# Minibinder interface with a Terrabacteria protein-tyrosine-phosphatase

The target was a protein-tyrosine-phosphatase from the Terrabacteria group.

Target sequence: MASTPSTHVSVLMVCMGNICRSPMAEAVFRHLVTDAGLEGRVTIDSAGTHSYHLGHTPHPETQAELARRGVEVGEQISRLVTVSDLDVYDFVVVMDDANLDGVREVAQQAGGEARIQARIVRLLDYAPEVVETEVPDPYYVGGYDVVYDLVDAGCRGLLTAVEAELAHA

Starting binder sequence: MHEKLREYVEHQRAMQRRQFGDFPELLAEHEREYDEILASLTSDDHVEDYYAFKRLFNRLRKRYRPRLERARRRRRQ

Predicted structure:
């Protein structure tokens, strides 16, 4: 089935608090997009499903892991995912099934998933080589290095999908 | 239950109440099963209980998602 051609692709990374997983995924994906020469053709942001960390920068351990990997964190402040995001972004990428439910609740405010523009997808569906289907929340269980590896794997597969979208332009 | 995990599971309960808020009988049924999951979390290691919770709660969500979707469709008709 042919996809709609696109000259530009927009990606929103979503987790619970928008301080650990989604800022990491945003930073990793931006790094990969830049390395691929696609900066001007891909918009990337992140958001959360819960308000408990609004207005905060990424968690210090998120920043430390990105620094260890040579990936720039950028300037990012936690925010909630909105109905407007679901009209604007092409991909809304969640880290686990709880995040998926949270985004679906926002979609209900817009009249349901059939009425929004965004494709709501799980990050690790783009990394079939890993056994994990969800990215664990390191805020609660640690393991920022393991989370980085999962996020990187998912982001690399997502980049391939985004490149395919852009190639049809 | 470890304090970190307690905080996490209460955030999830709040989301459930928003999702099922228009369907009080379905919410009550779901919350009963949710509370049974929480009662089963007795490990001294909160990481073990986090993953046990995630596994059991994901299964609970999978069972209730189609029921919620059907209830929402009936309300719209």
């Amino acid at each position: 089935m042919a996809s709609t051609p696109s000259t530009h692709v927009s990606v929103l990374m979503v987790c619970m608090g928008n301080i650990c997983r989604s800022p990491m995924a945003e930073a990793v994906f931006r790094h990969l997009v830049t390395d691929a020469g696609l900066e001007g053709r891909v918009t990337i942001d992140s958001a959360g499903t819960h308000s408990y960390h609004l207005g905060h920068t990424p968690h210090p351990e998120t920043q430390a892991e990105l620094a260890r990997r040579g990936v720039e964190v950028g300037e990012q402040i936690s925010r909630l995912v909105t109905v407007s995001d679901l009209d604007v972004y092409d991909f809304v990428v969640v880290m686990d099934d709880a995040n998926l439910d949270g985004v679906r609740e926002v979609a209900q405010q817009a009249g349901g998933e059939a009425r929004i523009q965004a494709r709501i997808v799980r990050l690790l569906d783009y990394a079939p080589e890993v056994v994990e289907t969800e990215v664990p929340d390191p805020y609660y269980v640690g393991g920022y290095d393991v989370v980085y590896d999962l996020v990187d794997a998912g982001c690399r597969g997502l980049l391939t999908a985004v490149e395919a979208e852009l190639a049809h332009a | 239950m470890h304090e970190k995990l307690r905080e996490y599971v209460e955030h999830q309960r709040a989301m459930q109440r928003r999702q099922f808020g228009d369907f009080p009988e379905l919410l009550a049924e779901h919350e009963r099963e949710y509370d049974e999951i929480l009662a089963s979390l007795t490990s001294d290691d909160h990481v073990e209980d986090y993953y046990a919770f995630k596994r059991l709660f994901n299964r609970l969500r999978k069972r209730y998602r189609p029921r919620l979707e059907r209830a929402r469709r009936r309300r719209r008709q």

All structures and effects came from comparing computer-predicted complexes, not from measurement.

## The target's P136 and its acidic helix

The first step, Y to E at binder position 51, was predicted to destabilize the complex severely. Y51, on the binder's third helix, had rested against the target's P136, and the variant could not be placed reliably. An aromatic ring probably suited proline's nonpolar surface better than a carboxylate.

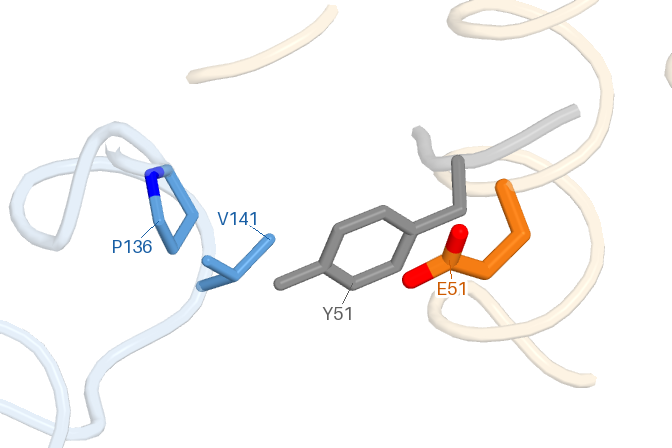
Y to E at position 51 is overlaid on the earlier pose near P136 and V141, with the old side chain gray, the new one orange and target residues blue. Dashes in these pictures mark polar contacts in a single prediction; the text follows the consensus of the predictions, so the two can differ.

R to E at position 61 also ranked far worse. The arginine had lain along the target's D97, A98 and D101, forming a salt bridge with D101. The variant's placement was uncertain, but an acid facing these aspartates would be expected to repel them.

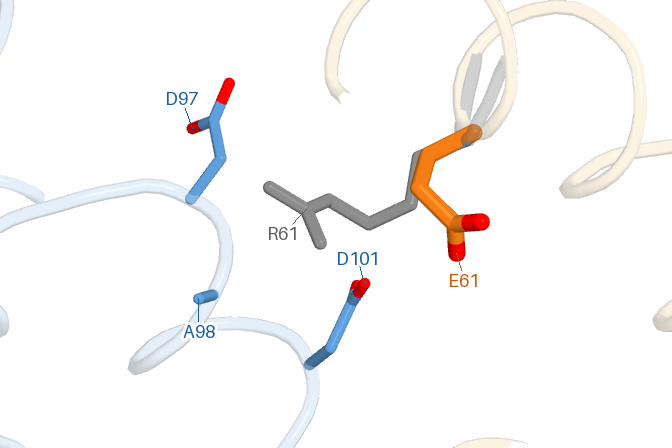
R to E at position 61 is overlaid on the earlier pose beside target D97, A98 and D101.

With Q to R at position 19, on the first helix, computed binding went up. Glutamine had touched only the target's E105, whereas arginine formed salt bridges with both D101 and E105, a likely source of the gain. This became the best design so far.

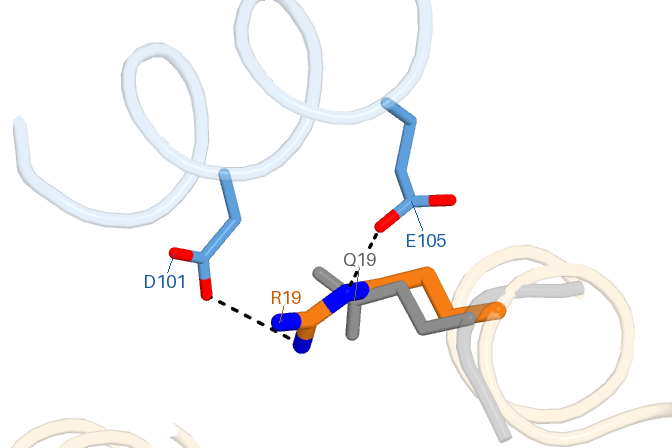
Q to R at position 19 is shown with target D101 and E105.

The next step combined A to L at position 14, V to A at position 47 and R to K at position 61, and ranked far lower. Binder A14 had made no lasting contact, V47 had touched the target's V141, and R61 had paired with its D101. Keeping a positive charge at 61 did not preserve a dependable binding mode, though no single substitution could be blamed.

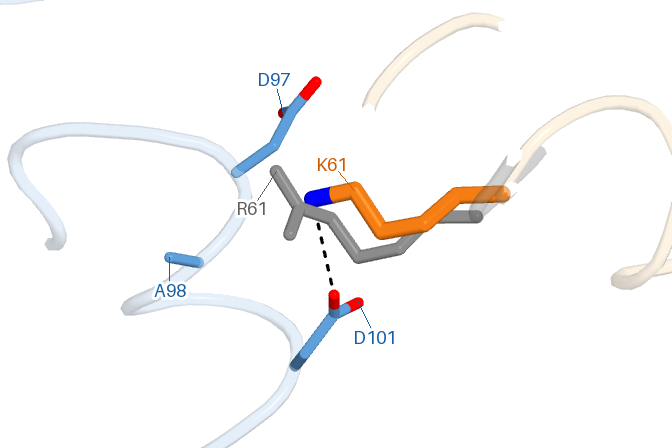
R to K at position 61 is shown with target D97, A98 and D101.

R to E at position 19 was computed to be unfavorable. Glutamate still touched the target's E105, but like charges replaced the salt bridges. Arginine outranking both glutamine and glutamate suggested that positive charge mattered here.

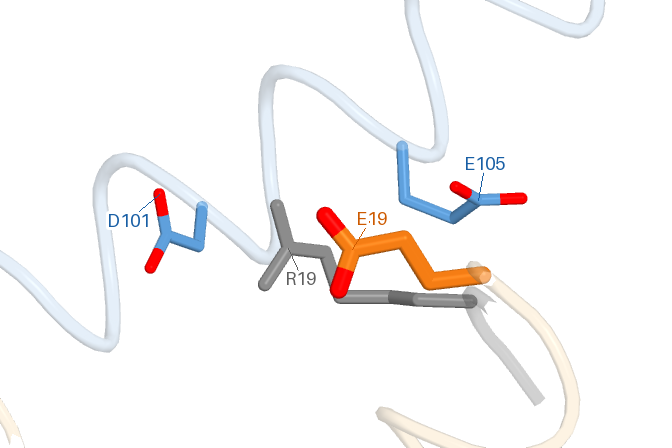
R to E at position 19 is shown with target D101 and E105.

## The third helix, from target D137 to Q108

Computed binding fell sharply with Y to D at position 50, R to L at position 65 and R to Y at position 72. Binder Y50 had hydrogen-bonded to the target's D137 backbone and touched its V141, while R65 and R72 had formed salt bridges with target D101 and E105, respectively. The model found no trustworthy arrangement, and the three effects could not be separated.

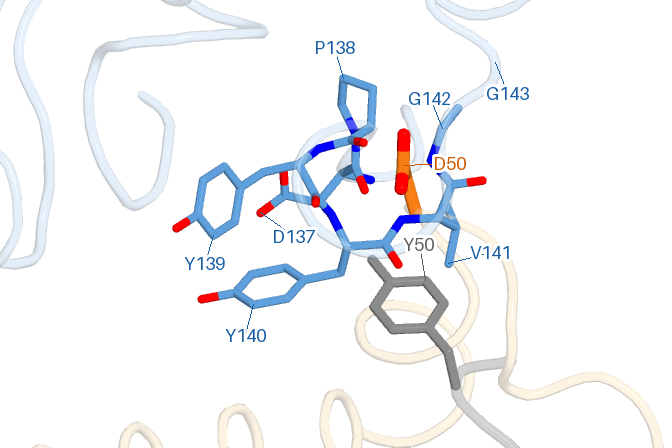
Y to D at position 50 is overlaid on the earlier pose beside target residues D137 through G143.

R to Q at position 76 left the ranking essentially unchanged and was not kept. Arginine had only grazed the target's Q108, and glutamine made no lasting contact, so this end of the helix seemed to contribute little.

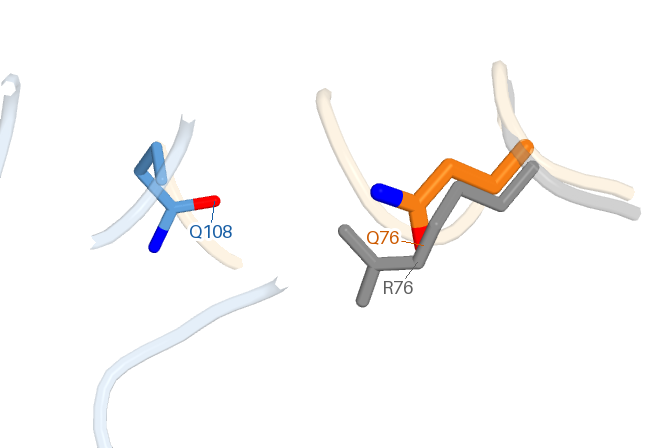
R to Q at position 76 is shown with target Q108.

## The target's M16, H50 and D97

H to L at position 11 ranked worse. Histidine had nestled against the target's M16, H50 and Y52 and hydrogen-bonded to its Y140, but leucine retained only the Y52 contact. The site appeared to prefer a flat ring with a polar group.

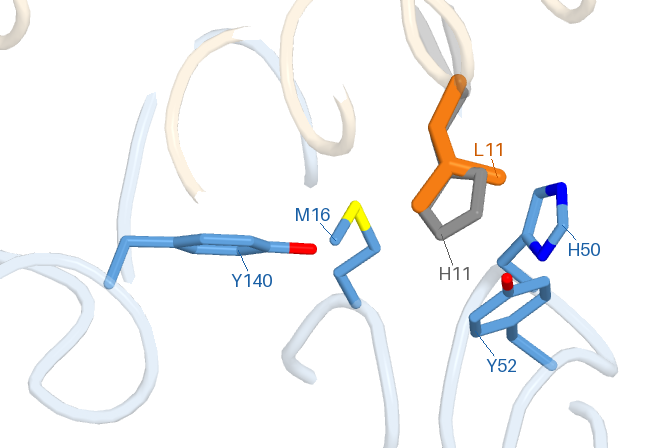
H to L at position 11 is shown with target M16, H50, Y52 and Y140.

Together, Q to R at position 12, M to L at position 15 and R to W at position 72 were computed to be highly unfavorable. Binder Q12 had brushed the target's M16 and A98, M15 had met its H50, and R72 had paired with its E105 and touched Q108. Tryptophan could not supply that salt bridge, but with three changes and an unreliable placement, the cause stayed open.

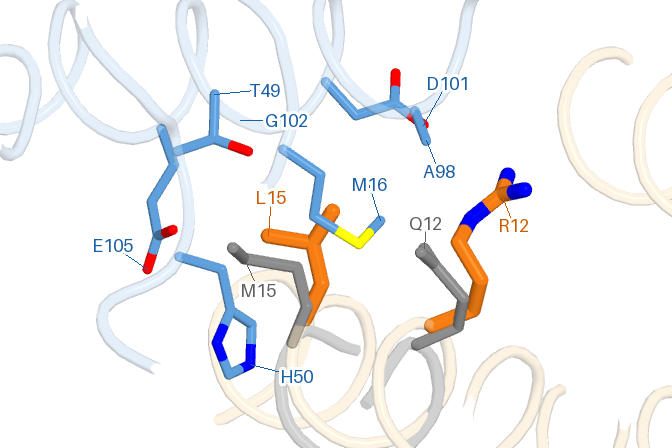
M to L at position 15 and Q to R at position 12 are shown with target residues including M16, H50 and A98.

R to M at position 61 sent computed binding far down, leaving no credible placement. Methionine offered a long, flexible chain but no charge to pair with the target's D101. Alongside the glutamate result, this suggested that nonpolar contact alone was insufficient.

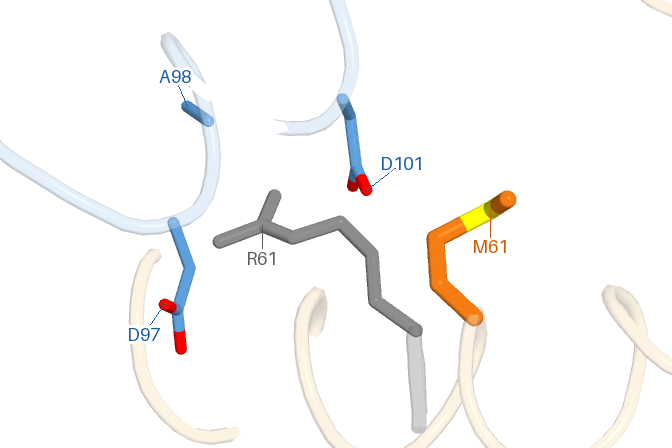
R to M at position 61 is shown with target D97, A98 and D101.

K to R at position 62 was predicted to stabilize the complex, giving a new best design so far. Lysine had made no persistent contact, and arginine just reached the target's D97, while binder R61 lost some contact with target D101. Attraction to the acidic patch may have helped, but these contacts explained little.

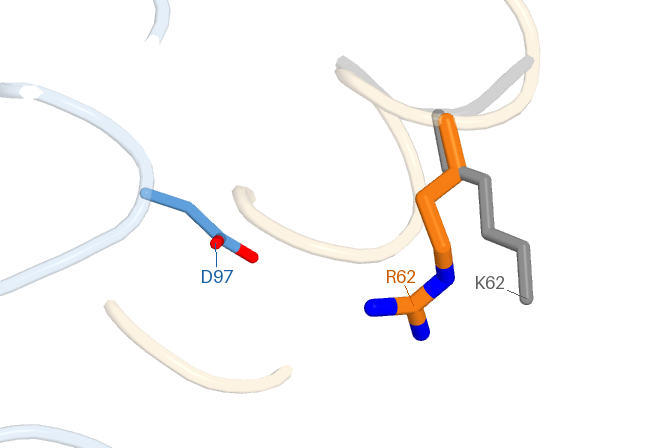
K to R at position 62 is shown with target D97.

## Around the target's Y140 and D101

L to I at position 5 ranked about the same and was not adopted. Neither side chain consistently touched the target, which fit the neutral result despite small contact shifts elsewhere.

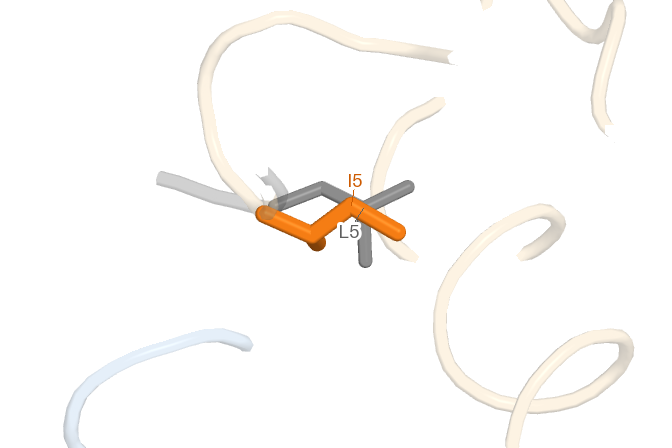
L to I at position 5 is shown, with no target residue close enough to draw.

H to K at position 46, on the third helix, was predicted to destabilize the complex greatly. Histidine had hydrogen-bonded to the backbone of the target's Y140, whereas lysine merely skimmed Y140 and V141. The compact ring probably held its donor in a position that flexible lysine did not reproduce.

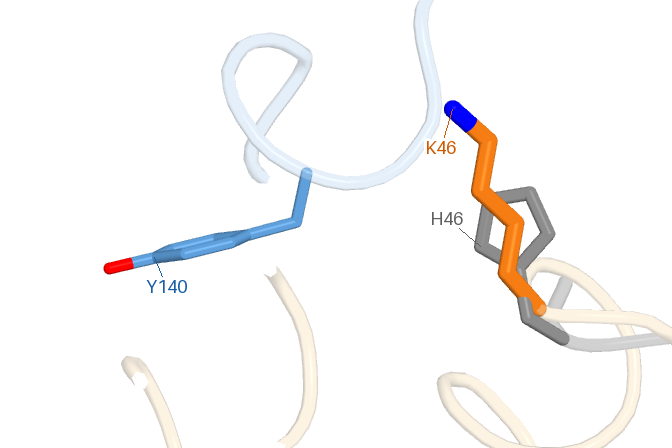
H to K at position 46 is shown with target Y140.

Q to K at position 16, on the first helix, ranked lower. Glutamine had made no regular contact, and lysine gained a salt bridge with the target's D101. Binder R62 also paired with target D97, but R19 lost its bridge to target E105, and R72 its contact with target Q108. Another cation may have disturbed an already crowded charge network.

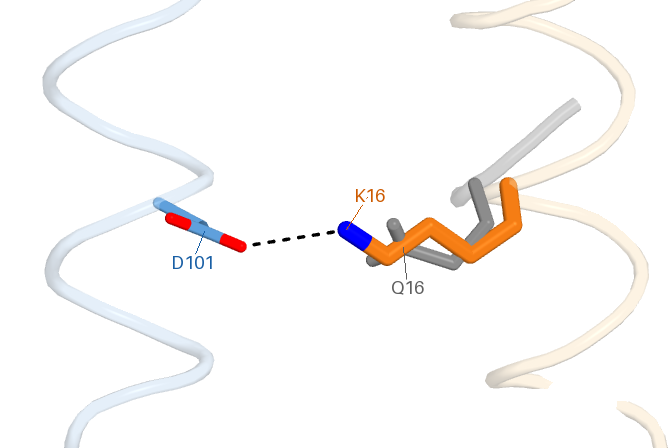
Q to K at position 16 is shown with target D101.

Y to K at position 50 ranked far worse, and the binder's position became uncertain. Tyrosine had combined a hydrogen bond to the target's D137 backbone with ring contact against its V141. Lysine could donate a hydrogen bond but presumably lacked the necessary shape and nonpolar surface.

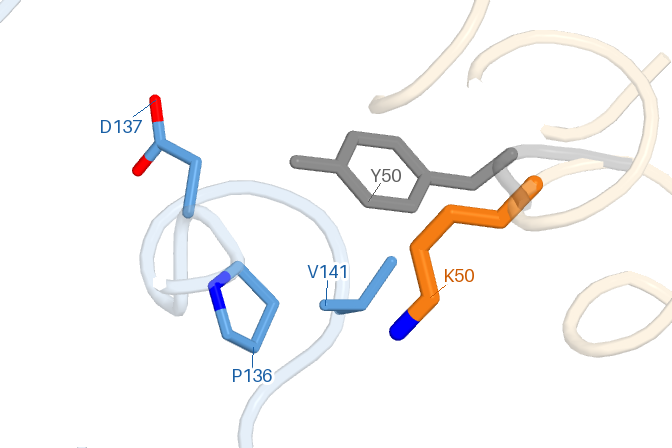
Y to K at position 50 is overlaid on the earlier pose near target P136, D137 and V141.

Computed binding went down with K to A at position 4. Lysine had leaned against the target's Y140, which alanine scarcely reached, so the long chain had probably helped cover that ring. Binder R65 also came near the target's similarly charged R122.

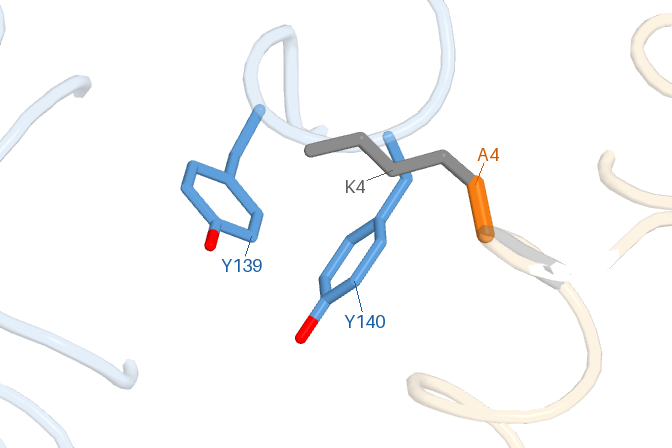
K to A at position 4 is shown with target Y139 and Y140.

## The target's T49 and R104

Y to F at position 8, H to Y at position 11 and R to E at position 65 together ranked better, and all were carried forward. Binder F8 kept tyrosine's contacts with the target's M16 and Y140. Binder Y11 retained the contact with target H50, left Y52, reached M16 and T49, and hydrogen-bonded to T49, including its backbone. Binder E65 gave up a salt bridge and sat near the target's acidic D101, but removed a positive charge from beside its R104. The gain belonged to the combination.

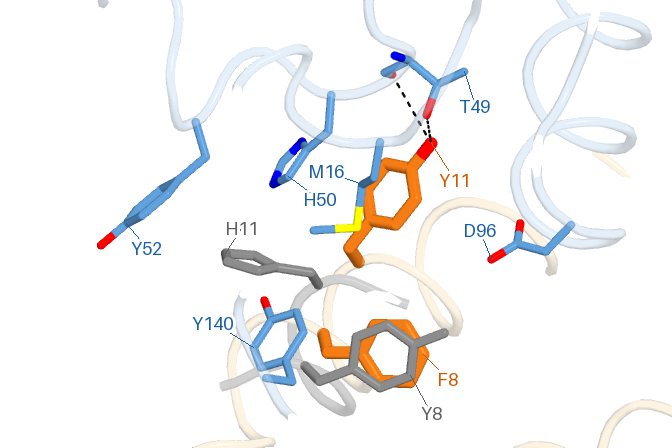
H to Y at position 11 and Y to F at position 8 are shown with target M16, T49, H50, Y52, D96 and Y140.

E to R at position 65, a reversal of one of those substitutions, was computed to be strongly unfavorable. Arginine again approached the target's R104, without recovering the salt bridge to its D101. The first helix's contacts shifted too, with binder Y11 losing its bond to the target's T49 backbone. Glutamate was therefore preferred alongside F8 and Y11, perhaps because repulsion from R104 was costlier than proximity to D101.

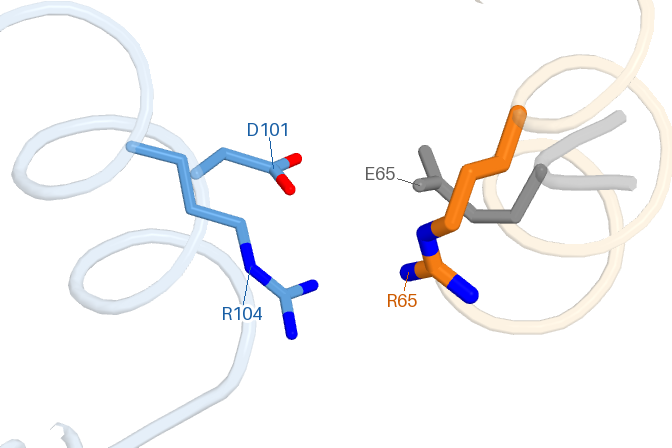
E to R at position 65 is shown with target D101 and R104.

## The whole interface

The best design overall carried F8, Y11, R19, R62 and E65. It ranked far better than the start, and its interface was predicted with confidence.

Final binder sequence: MHEKLREFVEYQRAMQRRRFGDFPELLAEHEREYDEILASLTSDDHVEDYYAFKRLFNRLRRRYEPRLERARRRRRQ

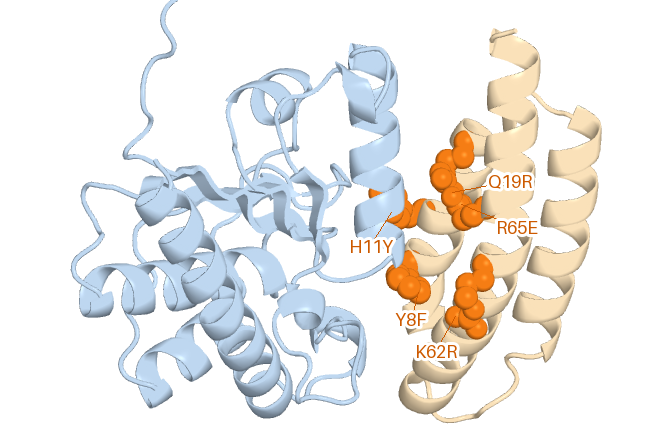
The final complex is shown with the target pale blue, the binder pale orange and side chains that differ from the start as orange spheres.

The predictions favored rings on the third helix facing the target's P136 to V141 stretch: H46 and Y50 for backbone hydrogen bonds, and Y51 against the proline. The charged replacements tried there ranked far lower. On the first helix, they favored a long side chain at 4 over alanine and a polar ring at 11 over leucine. F8 and Y11, covering the target's M16, were supported only in combination with E65.

Opposite the target's D97, D101 and E105, the predictions favored arginine at binder positions 19, 61 and 62. Binder K54, N58 and R72 also made polar contacts with target acids, but were never tested alone. Positive charge was not favored everywhere: the results argued against lysine at 16 and, in the final design, against arginine at 65 beside the target's R104. They also argued for avoiding acids at 19 and 61, and for keeping the charge at 61.